Designing a minibinder against ribosomal protein uL10

A lone tyrosine sits near the C-terminus of the target, large ribosomal subunit protein uL10 from Alphaproteobacteria, at the end of a helical stretch rich in aliphatic residues and arginines. The binder is a 93-residue minibinder with two helices. All structures and binding outcomes here are computed, not measured.

Target sequence: MRREEKSDLISALQSSLKDANGVFVVENHGLTVKELEGLRNELRPLVSVFKVVKNRLMKLALKDTNFEPVSEMMKRPTAVAVATDGLAVTKVLAKFAEEHPNLTIIGGKMDADVLDKDGIVQLSKLPSLLEIRGTIARILVEPASRLARVSAEYGKKN

Starting binder: RKLLRKQLRQQLRELIQVNKEFNEAKENYEEVAKEFEEELERSEKNGLTRKEMKKLKKLLRKMKQEAKKFMEKLKKLAKKHEKYEKLKKKMKQ

This is the structural model for those sequences.
């Protein structure tokens, strides 16, 4: 890669990082082209960047940004996702990694917090406030309804 | 600003931990609920006996116990989630 092309790449990454609310680092250990394209398609509406970048170039792009701590995660060849919707990206990455062992989540940073793999997986399982409230309402009613069903079934027979 | 960022980091860490506890409680509840549904379904096919009715009532009691634990974690998660979202809004201002 020429010096001008490296500088253009760093500038483009820095521009993308400016609008990002998260950066996530993953390792690809033998995904097929079809699997990788499936992941890219799911990430497309959620990221400004998802690609393999040489670690030293990515570290330069991260310098003087909120995401600089992510540089310490880049010790092996990795792909980087620069997320406009970080929470949604955690959900896609966690599901994909569960289904495809050849993708490994290394870590990332979302908002103000540096996240390891476990943190990303746990955030992927965070329900919305609406979902929480709906679940509360259902749990309050559901056991009584099931008892009534059991009692009705028994009464029909006896 | 620096204090707000530290508070936001701490609240996110706490939210992650409470979410983990919530998901564990959710799985425990769902396991018992699944066992109850499977037993009810089996009883509908093979006929509901006094022994099977007793087993269904025992599973329902266990499911109610797990529902209480799940509800406690869910309420805690809601409180932490709201606190985190409020702090995020303060950080943007």
């Amino acid at each position: 890669m020429r010096r001008e092309e490296k500088s253009d790449l760093i500038s483009a990454l820095q521009s993308s990082l400016k609008d990002a609310n998260g950066v996530f680092v993953v390792e690809n250990h033998g995904l097929t082209v079809k699997e990788l394209e499936g992941l890219r398609n799911e990430l497309r509406p959620l990221v400004s960047v998802f690609k393999v970048v040489k670690n030293r170039l990515m570290k330069l792009a991260l310098k003087d940004t909120n995401f600089e701590p992510v540089s310490e995660m880049m010790k092996r060849p990795t792909a980087v996702a620069v997320a406009t919707d970080g929470l949604a990206v955690t959900k896609v990455l966690a599901k994909f990694a569960e289904e495809h062992p050849n993708l490994t989540i290394i870590g990332g940073k979302m908002d103000a917090d540096v996240l390891d793999k476990d943190g990303i997986v746990q955030l992927s399982k965070l329900p919305s406030l609406l979902e929480i409230r709906g679940t509360i309402a259902r749990i309050l009613v559901e056991p009584a309804s099931r008892l009534a069903r059991v009692s009705a079934e028994y009464g029909k027979k006896n | 600003r620096k204090l707000l960022r530290k508070q936001l980091r701490q609240q996110l860490r706490e939210l992650i931990q409470v979410n983990k506890e919530f998901n564990e409680a959710k799985e425990n509840y769902e396991e018992v609920a699944k066992e109850f549904e499977e037993e009810l379904e089996r009883s509908e096919k093979n006929g509901l006996t006094r022994k099977e009715m007793k087993k269904l009532k025992k599973l329902l009691r266990k499911m109610k116990q797990e529902a209480k634990k799940f509800m406690e974690k869910l309420k805690k998660l809601a409180k932490k989630h709201e606190k985190y979202e409020k702090l995020k809004k303060k950080m943007k201002q």

Trial 1 changes binder glutamate 44 to alanine, leucine 60 to glutamate and phenylalanine 70 to glycine. The starting design has no reliable placement on the target, so their contacts are unknown. Were the binder to take on these changes, the predicted result would be weaker binding. The variant cannot be placed either, leaving the loss unexplained, and the start remains the working design.

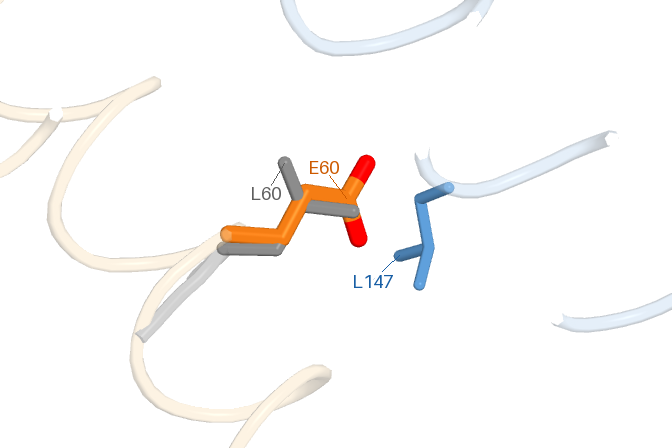
Leucine 60 to glutamate near target Leu147, with the old side chain gray, the new one orange and the target blue. Each close-up shows one of several predicted models, with close polar atoms joined by dashes; the text counts only contacts that most of the models share.

Trial 2 changes leucine 12, leucine 48 and methionine 53 to phenylalanine, again with no known contacts beforehand. In simulations, this variant is predicted to bind more favorably, and it becomes the working design. Binder Phe12 now meets target Asp113, Leu115 and Leu123. Phe48, in the binder's loop, lies against Glu153 and Lys157 and makes a backbone hydrogen bond to Asn158, while binder Phe53 covers Val150 and Tyr154. The rings plausibly anchor two separate patches, though none can be credited alone.

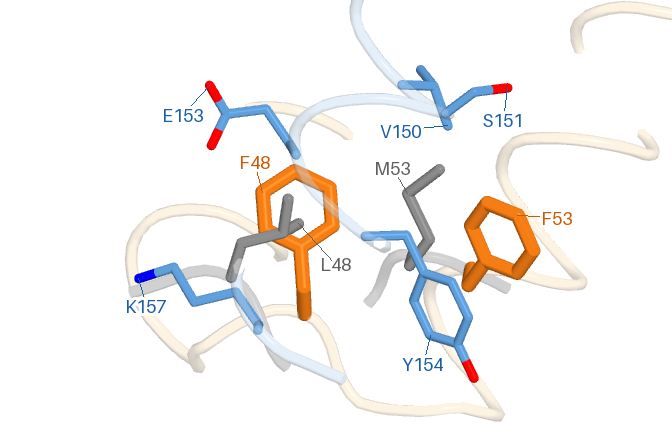
Leucine 48 and methionine 53 to phenylalanine, beside target Val150, Glu153, Tyr154 and Lys157.

Trial 3 changes asparagine 19 to phenylalanine in the first helix and leucine 60 to serine in the second. The asparagine touches target Leu126 and hydrogen-bonds to the Gln122 backbone; the leucine rests on Arg146 and Leu147. The modelled interface binds better, and both changes are kept. Binder Phe19 spreads over Lys125, Leu126 and Pro127, a largely nonpolar surface that should suit a ring. The serine retains Leu147 and adds a hydrogen bond to the Pro143 backbone, although binder Arg13 loses its salt bridge to Asp113.

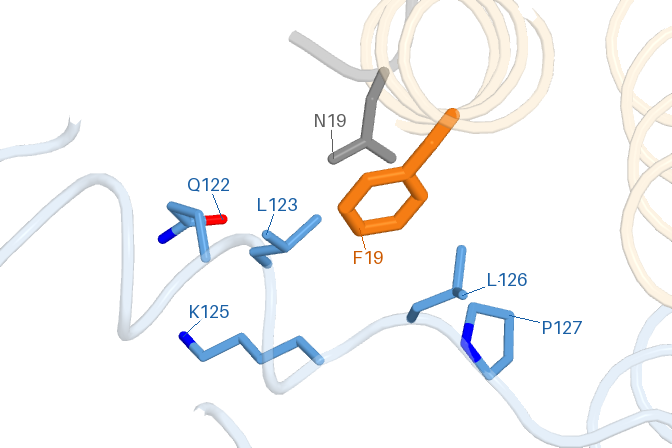
Asparagine 19 to phenylalanine, beside target Gln122, Lys125, Leu126 and Pro127.

Trial 4 changes arginine 50 to glutamate and alanine 78 to aspartate, both in the second helix. The arginine grazes target Tyr154, and the alanine Leu129 and Ile132. Adopting the pair would be expected to weaken binding, so it is dropped. The aspartate forms a salt bridge with target Arg133, and the glutamate still skims Tyr154. Reversing the charge near target Glu153 may cost more than the bridge returns.

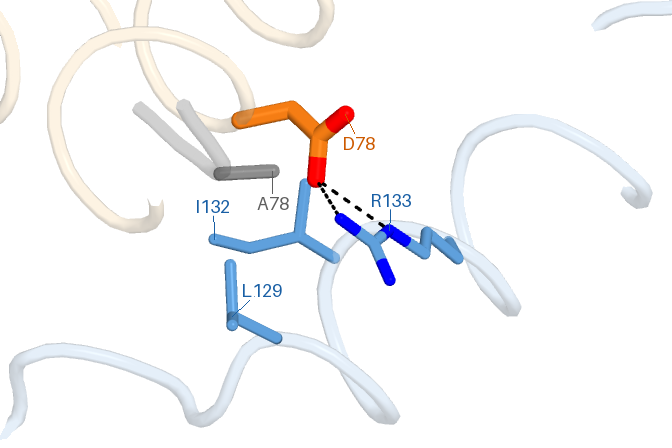
Alanine 78 to aspartate, beside target Leu129, Ile132 and Arg133.

Trial 5 changes leucine 15 to histidine, phenylalanine 53 to glutamate and leucine 77 to methionine. On the target, the first contacts Leu126, the second Val150, Ser151 and Tyr154, and the third Pro127 and Ile132. In simulations, the variant is predicted to bind far less favorably than the working design, and it is discarded. It has no dependable placement. A charge on the nonpolar patch at Val150 is a likely cause, but three hydrophobic contacts change together.

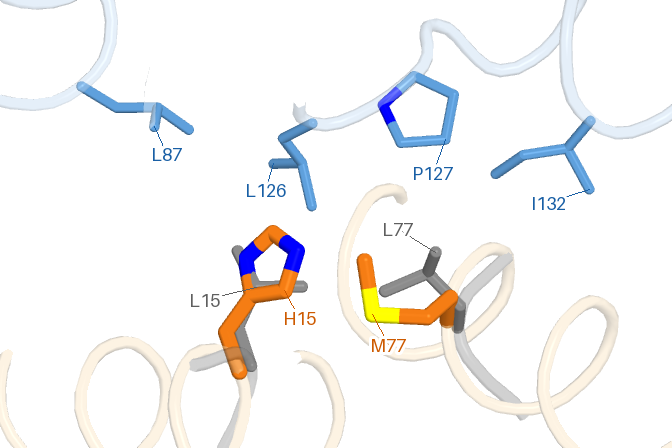
Leucine 77 to methionine and leucine 15 to histidine, with target Leu87, Leu126, Pro127 and Ile132.

Trial 6 changes leucine 77 to tryptophan and alanine 78 to isoleucine. The leucine sits against target Pro127 and Ile132, while the alanine just reaches Leu129 and Ile132. The computed interface binds far worse, and neither change stays. The binder's position becomes uncertain, perhaps because two enlarged neighbors crowd the surface around Ile132.

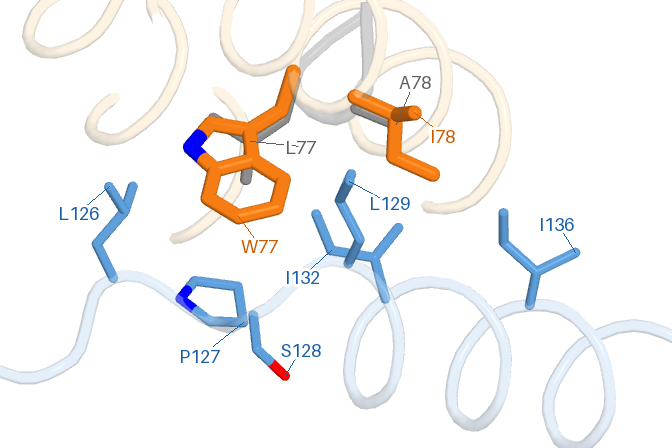
Leucine 77 to tryptophan and alanine 78 to isoleucine, with target Pro127, Leu129 and Ile132.

Trial 7 changes phenylalanine 19 to alanine and alanine 78 to glycine. The ring covers target Lys125 through Pro127, and the alanine brushes Leu129 and Ile132. Were both made, the predicted result would be a large loss of binding, so the working design stands. No convincing complex emerges. Removing the ring probably sacrifices packing, and glycine may also loosen the second helix.

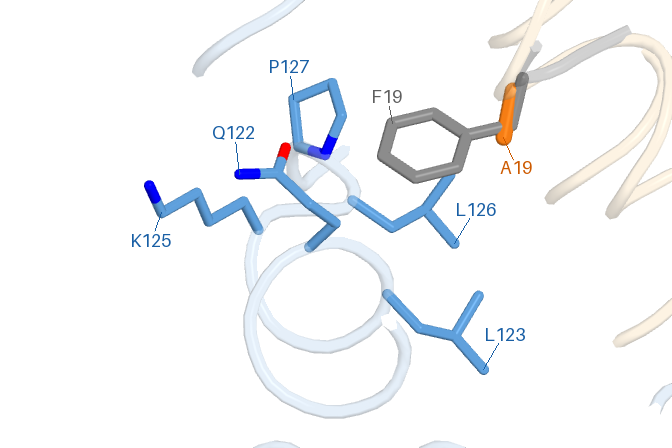
Phenylalanine 19 to alanine, with target Lys125, Leu126 and Pro127.

Trial 8 changes arginine 50 to lysine and lysine 57 to aspartate, which lightly touch target Tyr154 and Leu147, respectively. The modelled variant binds less favorably and is set aside. Neither new residue holds a contact, and binder Phe53 loses Ser151, suggesting that peripheral residues can influence the packing nearby.

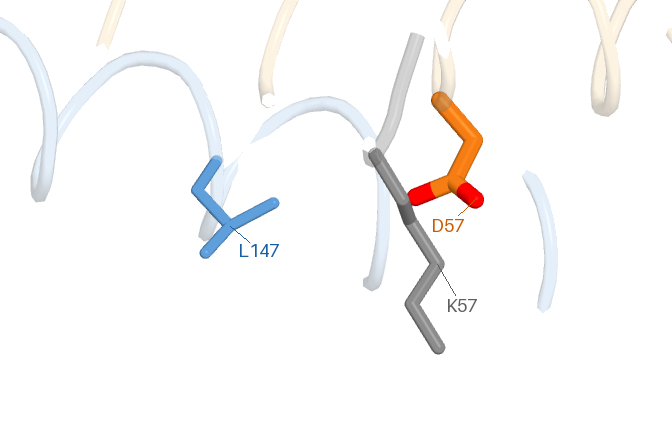
Lysine 57 to aspartate, near target Leu147.

Trial 9 changes arginine 13 to glutamate, isoleucine 16 to valine and phenylalanine 19 to tyrosine. These first-helix residues respectively graze target Ala112, contact Leu123 and cover Lys125 through Pro127. The modelled interface binds far worse, and the changes are dropped. Without a trustworthy placement, the added hydroxyl, shorter side chain and reversed charge all remain possible causes.

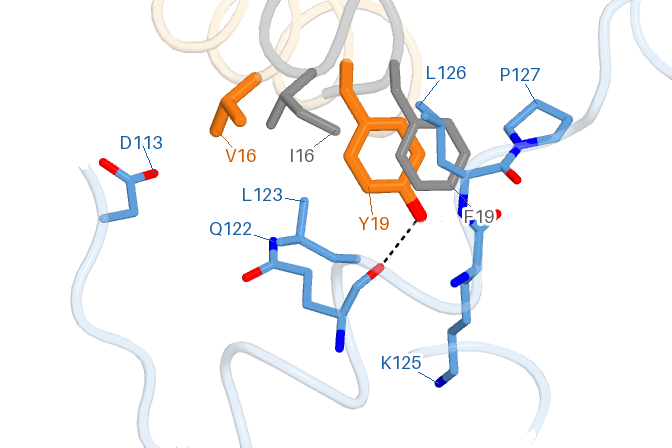
Phenylalanine 19 to tyrosine and isoleucine 16 to valine, with target Leu123, Lys125, Leu126 and Pro127.

Trial 10 changes glutamate 85 to asparagine and lysine 88 to phenylalanine, late in the second helix. The glutamate has no lasting contact, while the lysine forms a salt bridge with target Asp85. Taking on both would improve predicted binding, and they are carried forward. The phenylalanine rests against target Asn21, and the asparagine stays free. Ring packing may be worth more here than an exposed salt bridge.

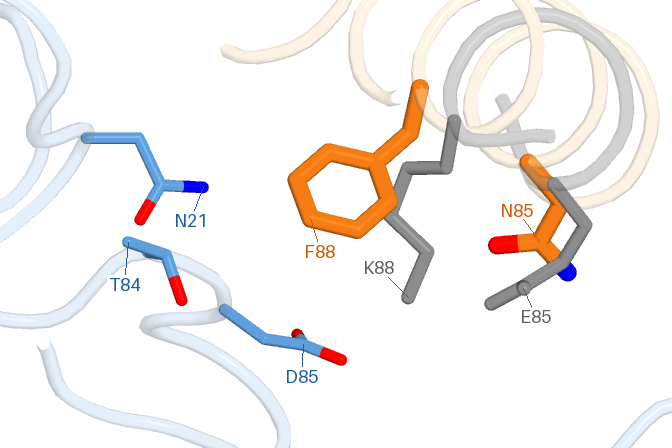
Lysine 88 to phenylalanine and glutamate 85 to asparagine, with target Asn21, Thr84 and Asp85.

Trial 11 changes leucine 40 to phenylalanine, alanine 67 to valine and leucine 77 to valine. The first skims target Arg149 and Val150, the second skims Ile139 and Pro143, and the third nestles against Leu126, Pro127 and Ile132. In simulations, the variant is predicted to bind far less favorably, and it is not kept. It cannot be placed reliably. Valine may fall short at position 77 and favors helices less, while added bulk elsewhere could crowd the interface.

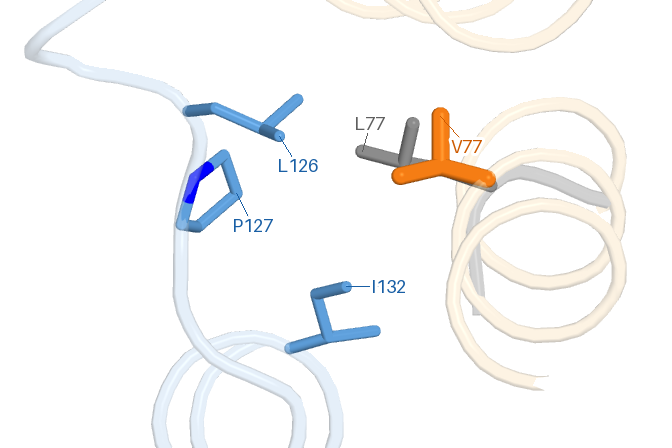
Leucine 77 to valine, with target Leu126, Pro127 and Ile132.

Trial 12 changes phenylalanine 19 to leucine and lysine 64 to histidine. The ring now spans target Gln122, Lys125, Leu126 and Pro127, and the lysine just reaches Pro143. The computed interface binds worse, leaving the working design unchanged. The leucine gains Leu123 but loses Lys125 and Pro127, while the histidine remains marginal. Leucine seems unable to cover the same surface as the flat ring.

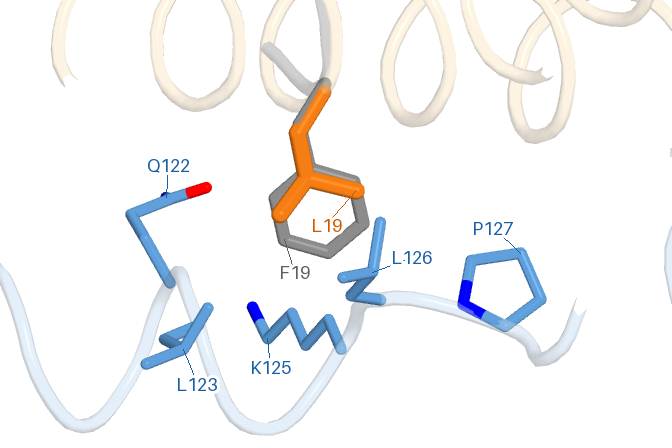
Phenylalanine 19 to leucine, with target Gln122, Leu123, Lys125, Leu126 and Pro127.

Trial 13 changes glutamate 37 to arginine and phenylalanine 53 to tyrosine. The glutamate brushes target Arg146, and the ring contacts Val150, Ser151 and Tyr154. Were the binder to adopt both, the expected result would be weaker binding, so neither is kept. The tyrosine retains Val150 and Tyr154 and hydrogen-bonds to Ser151, but the new arginine lies close to target Arg146. Repulsion is the likelier explanation.

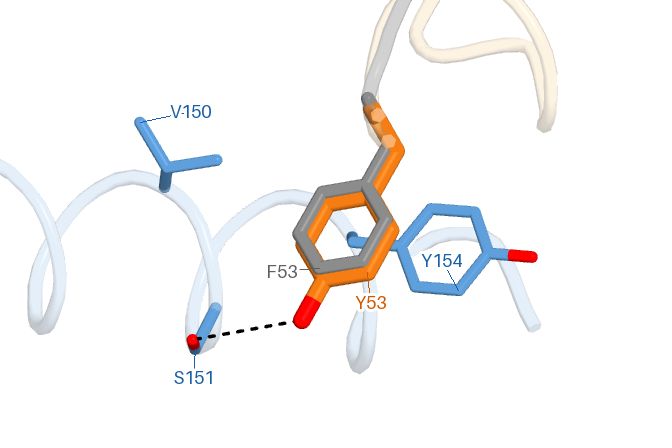
Phenylalanine 53 to tyrosine, with target Val150, Ser151 and Tyr154.

Trial 14 changes phenylalanine 22 to tyrosine and alanine 78 to aspartate, which start against target Pro127 and Ile132, respectively. In the modelled complex, the variant is predicted to bind more favorably, and it becomes the working design. The tyrosine keeps Pro127, and the aspartate pairs with Arg133. Binder His81 gains a hydrogen bond to the Pro127 backbone, while binder Ser60 loses its bond to Pro143. The same salt bridge forms in trial 4, which suggests that the loss there comes from glutamate 50.

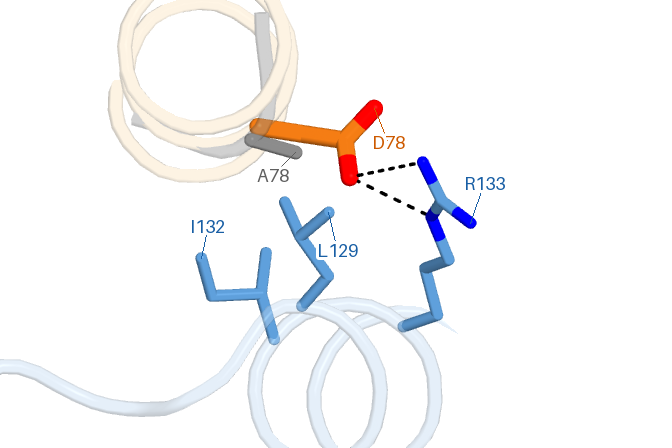
Alanine 78 to aspartate, with target Leu129, Ile132 and Arg133.

Trial 15 changes phenylalanine 19 to leucine, methionine 63 to valine and glutamine 65 to lysine. The ring covers target Gln122 and Lys125 through Pro127, the methionine meets Pro143 and Arg146, and the glutamine has no regular partner. The modelled interface binds worse, and the variant is dropped. Leucine again misses Lys125 and Pro127, and valine loses Pro143, so reduced packing is the probable cost.

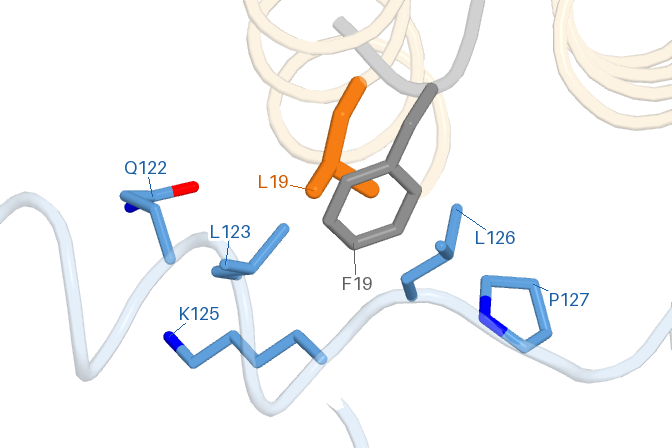
Phenylalanine 19 to leucine, beside target Leu123, Lys125, Leu126 and Pro127.

Trial 16 changes glutamate 37 to aspartate, asparagine 46 to glycine and histidine 81 to leucine. The glutamate now pairs with target Arg146 and Arg149, and the asparagine holds no contact. The histidine touches Leu126, Ser128 and Leu129 and bonds to the Pro127 backbone. Making all three would improve predicted binding, and they are kept. The aspartate retains the Arg146 bridge, and the leucine lies on Ser128 and Leu129. Binder Phe48 gains Val150, and binder Ser60 recovers its hydrogen bond. Glycine may let the adjacent loop settle closer, though its effect is not isolated.

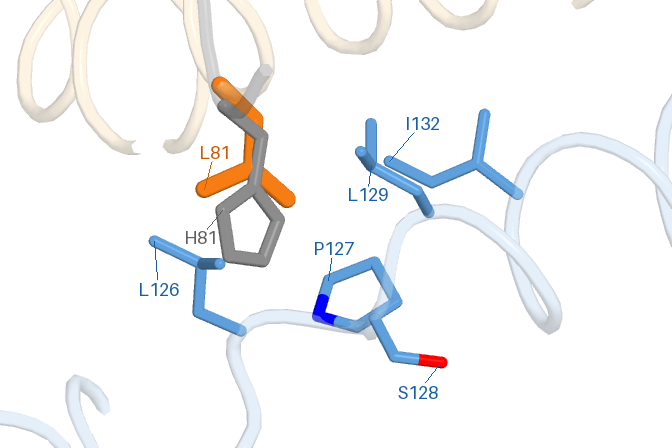
Histidine 81 to leucine, with target Leu126, Pro127, Ser128 and Leu129.

Trial 17 changes isoleucine 16 to arginine and lysine 64 to histidine. The isoleucine grazes target Asp113 and Leu123, and the lysine Pro143. The variant is predicted to bind about as favorably as the working design, which stays. The arginine forms a salt bridge with Asp113 and the histidine settles on Pro143, but the cost of ordering and desolvating an arginine may cancel these gains.

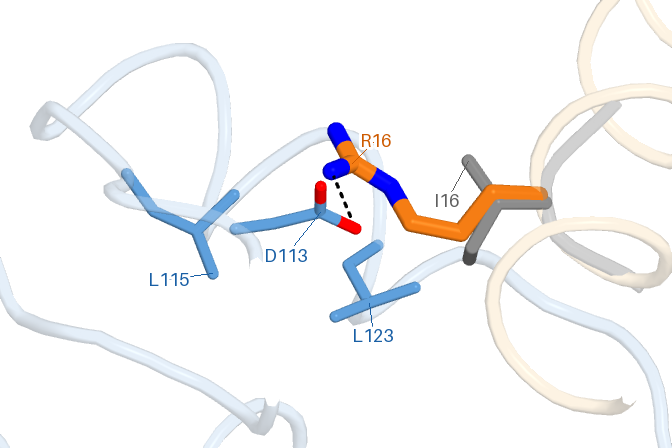
Isoleucine 16 to arginine, with target Asp113, Leu115 and Leu123.

The best design comes from trial 16. It has a confidently modelled interface and is predicted to bind far better than the start.

Final binder: RKLLRKQLRQQFRELIQVFKEYNEAKENYEEVAKEFDEELERSEKGGFTRKEFKKLKKLSRKMKQEAKKFMEKLKKLDKKLEKYNKLFKKMKQ

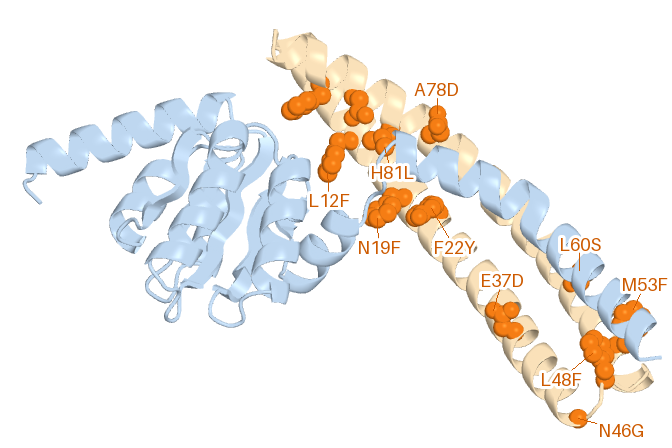
The final complex, with the target pale blue, the binder pale orange and side chains that differ from the start as orange spheres.

The predictions favor a long hydrophobic face with aromatic anchors. Binder Phe19 covers target Lys125 through Pro127, and binder Phe48 and Phe53 gather around Val150 and Tyr154. Binder Phe12 ends up on Leu87, Met110 and Asp111, and binder Phe88 on Asp85. Between these patches, the binder's Met63, Phe70, Met71, Leu74, Leu77 and Leu81 line the target from Pro127 to Arg146. The favored polar residues are acids at binder positions 37 and 78, facing Arg146 and Arg133, and a serine at 60 that reaches the Pro143 backbone.

The predictions disfavor replacing binder Phe19 or Leu77, putting a positive charge at 37, and adding acids at 50, 53 or 57. Each of these cautions rests on changes made in combination, so the blame on any single position is an inference.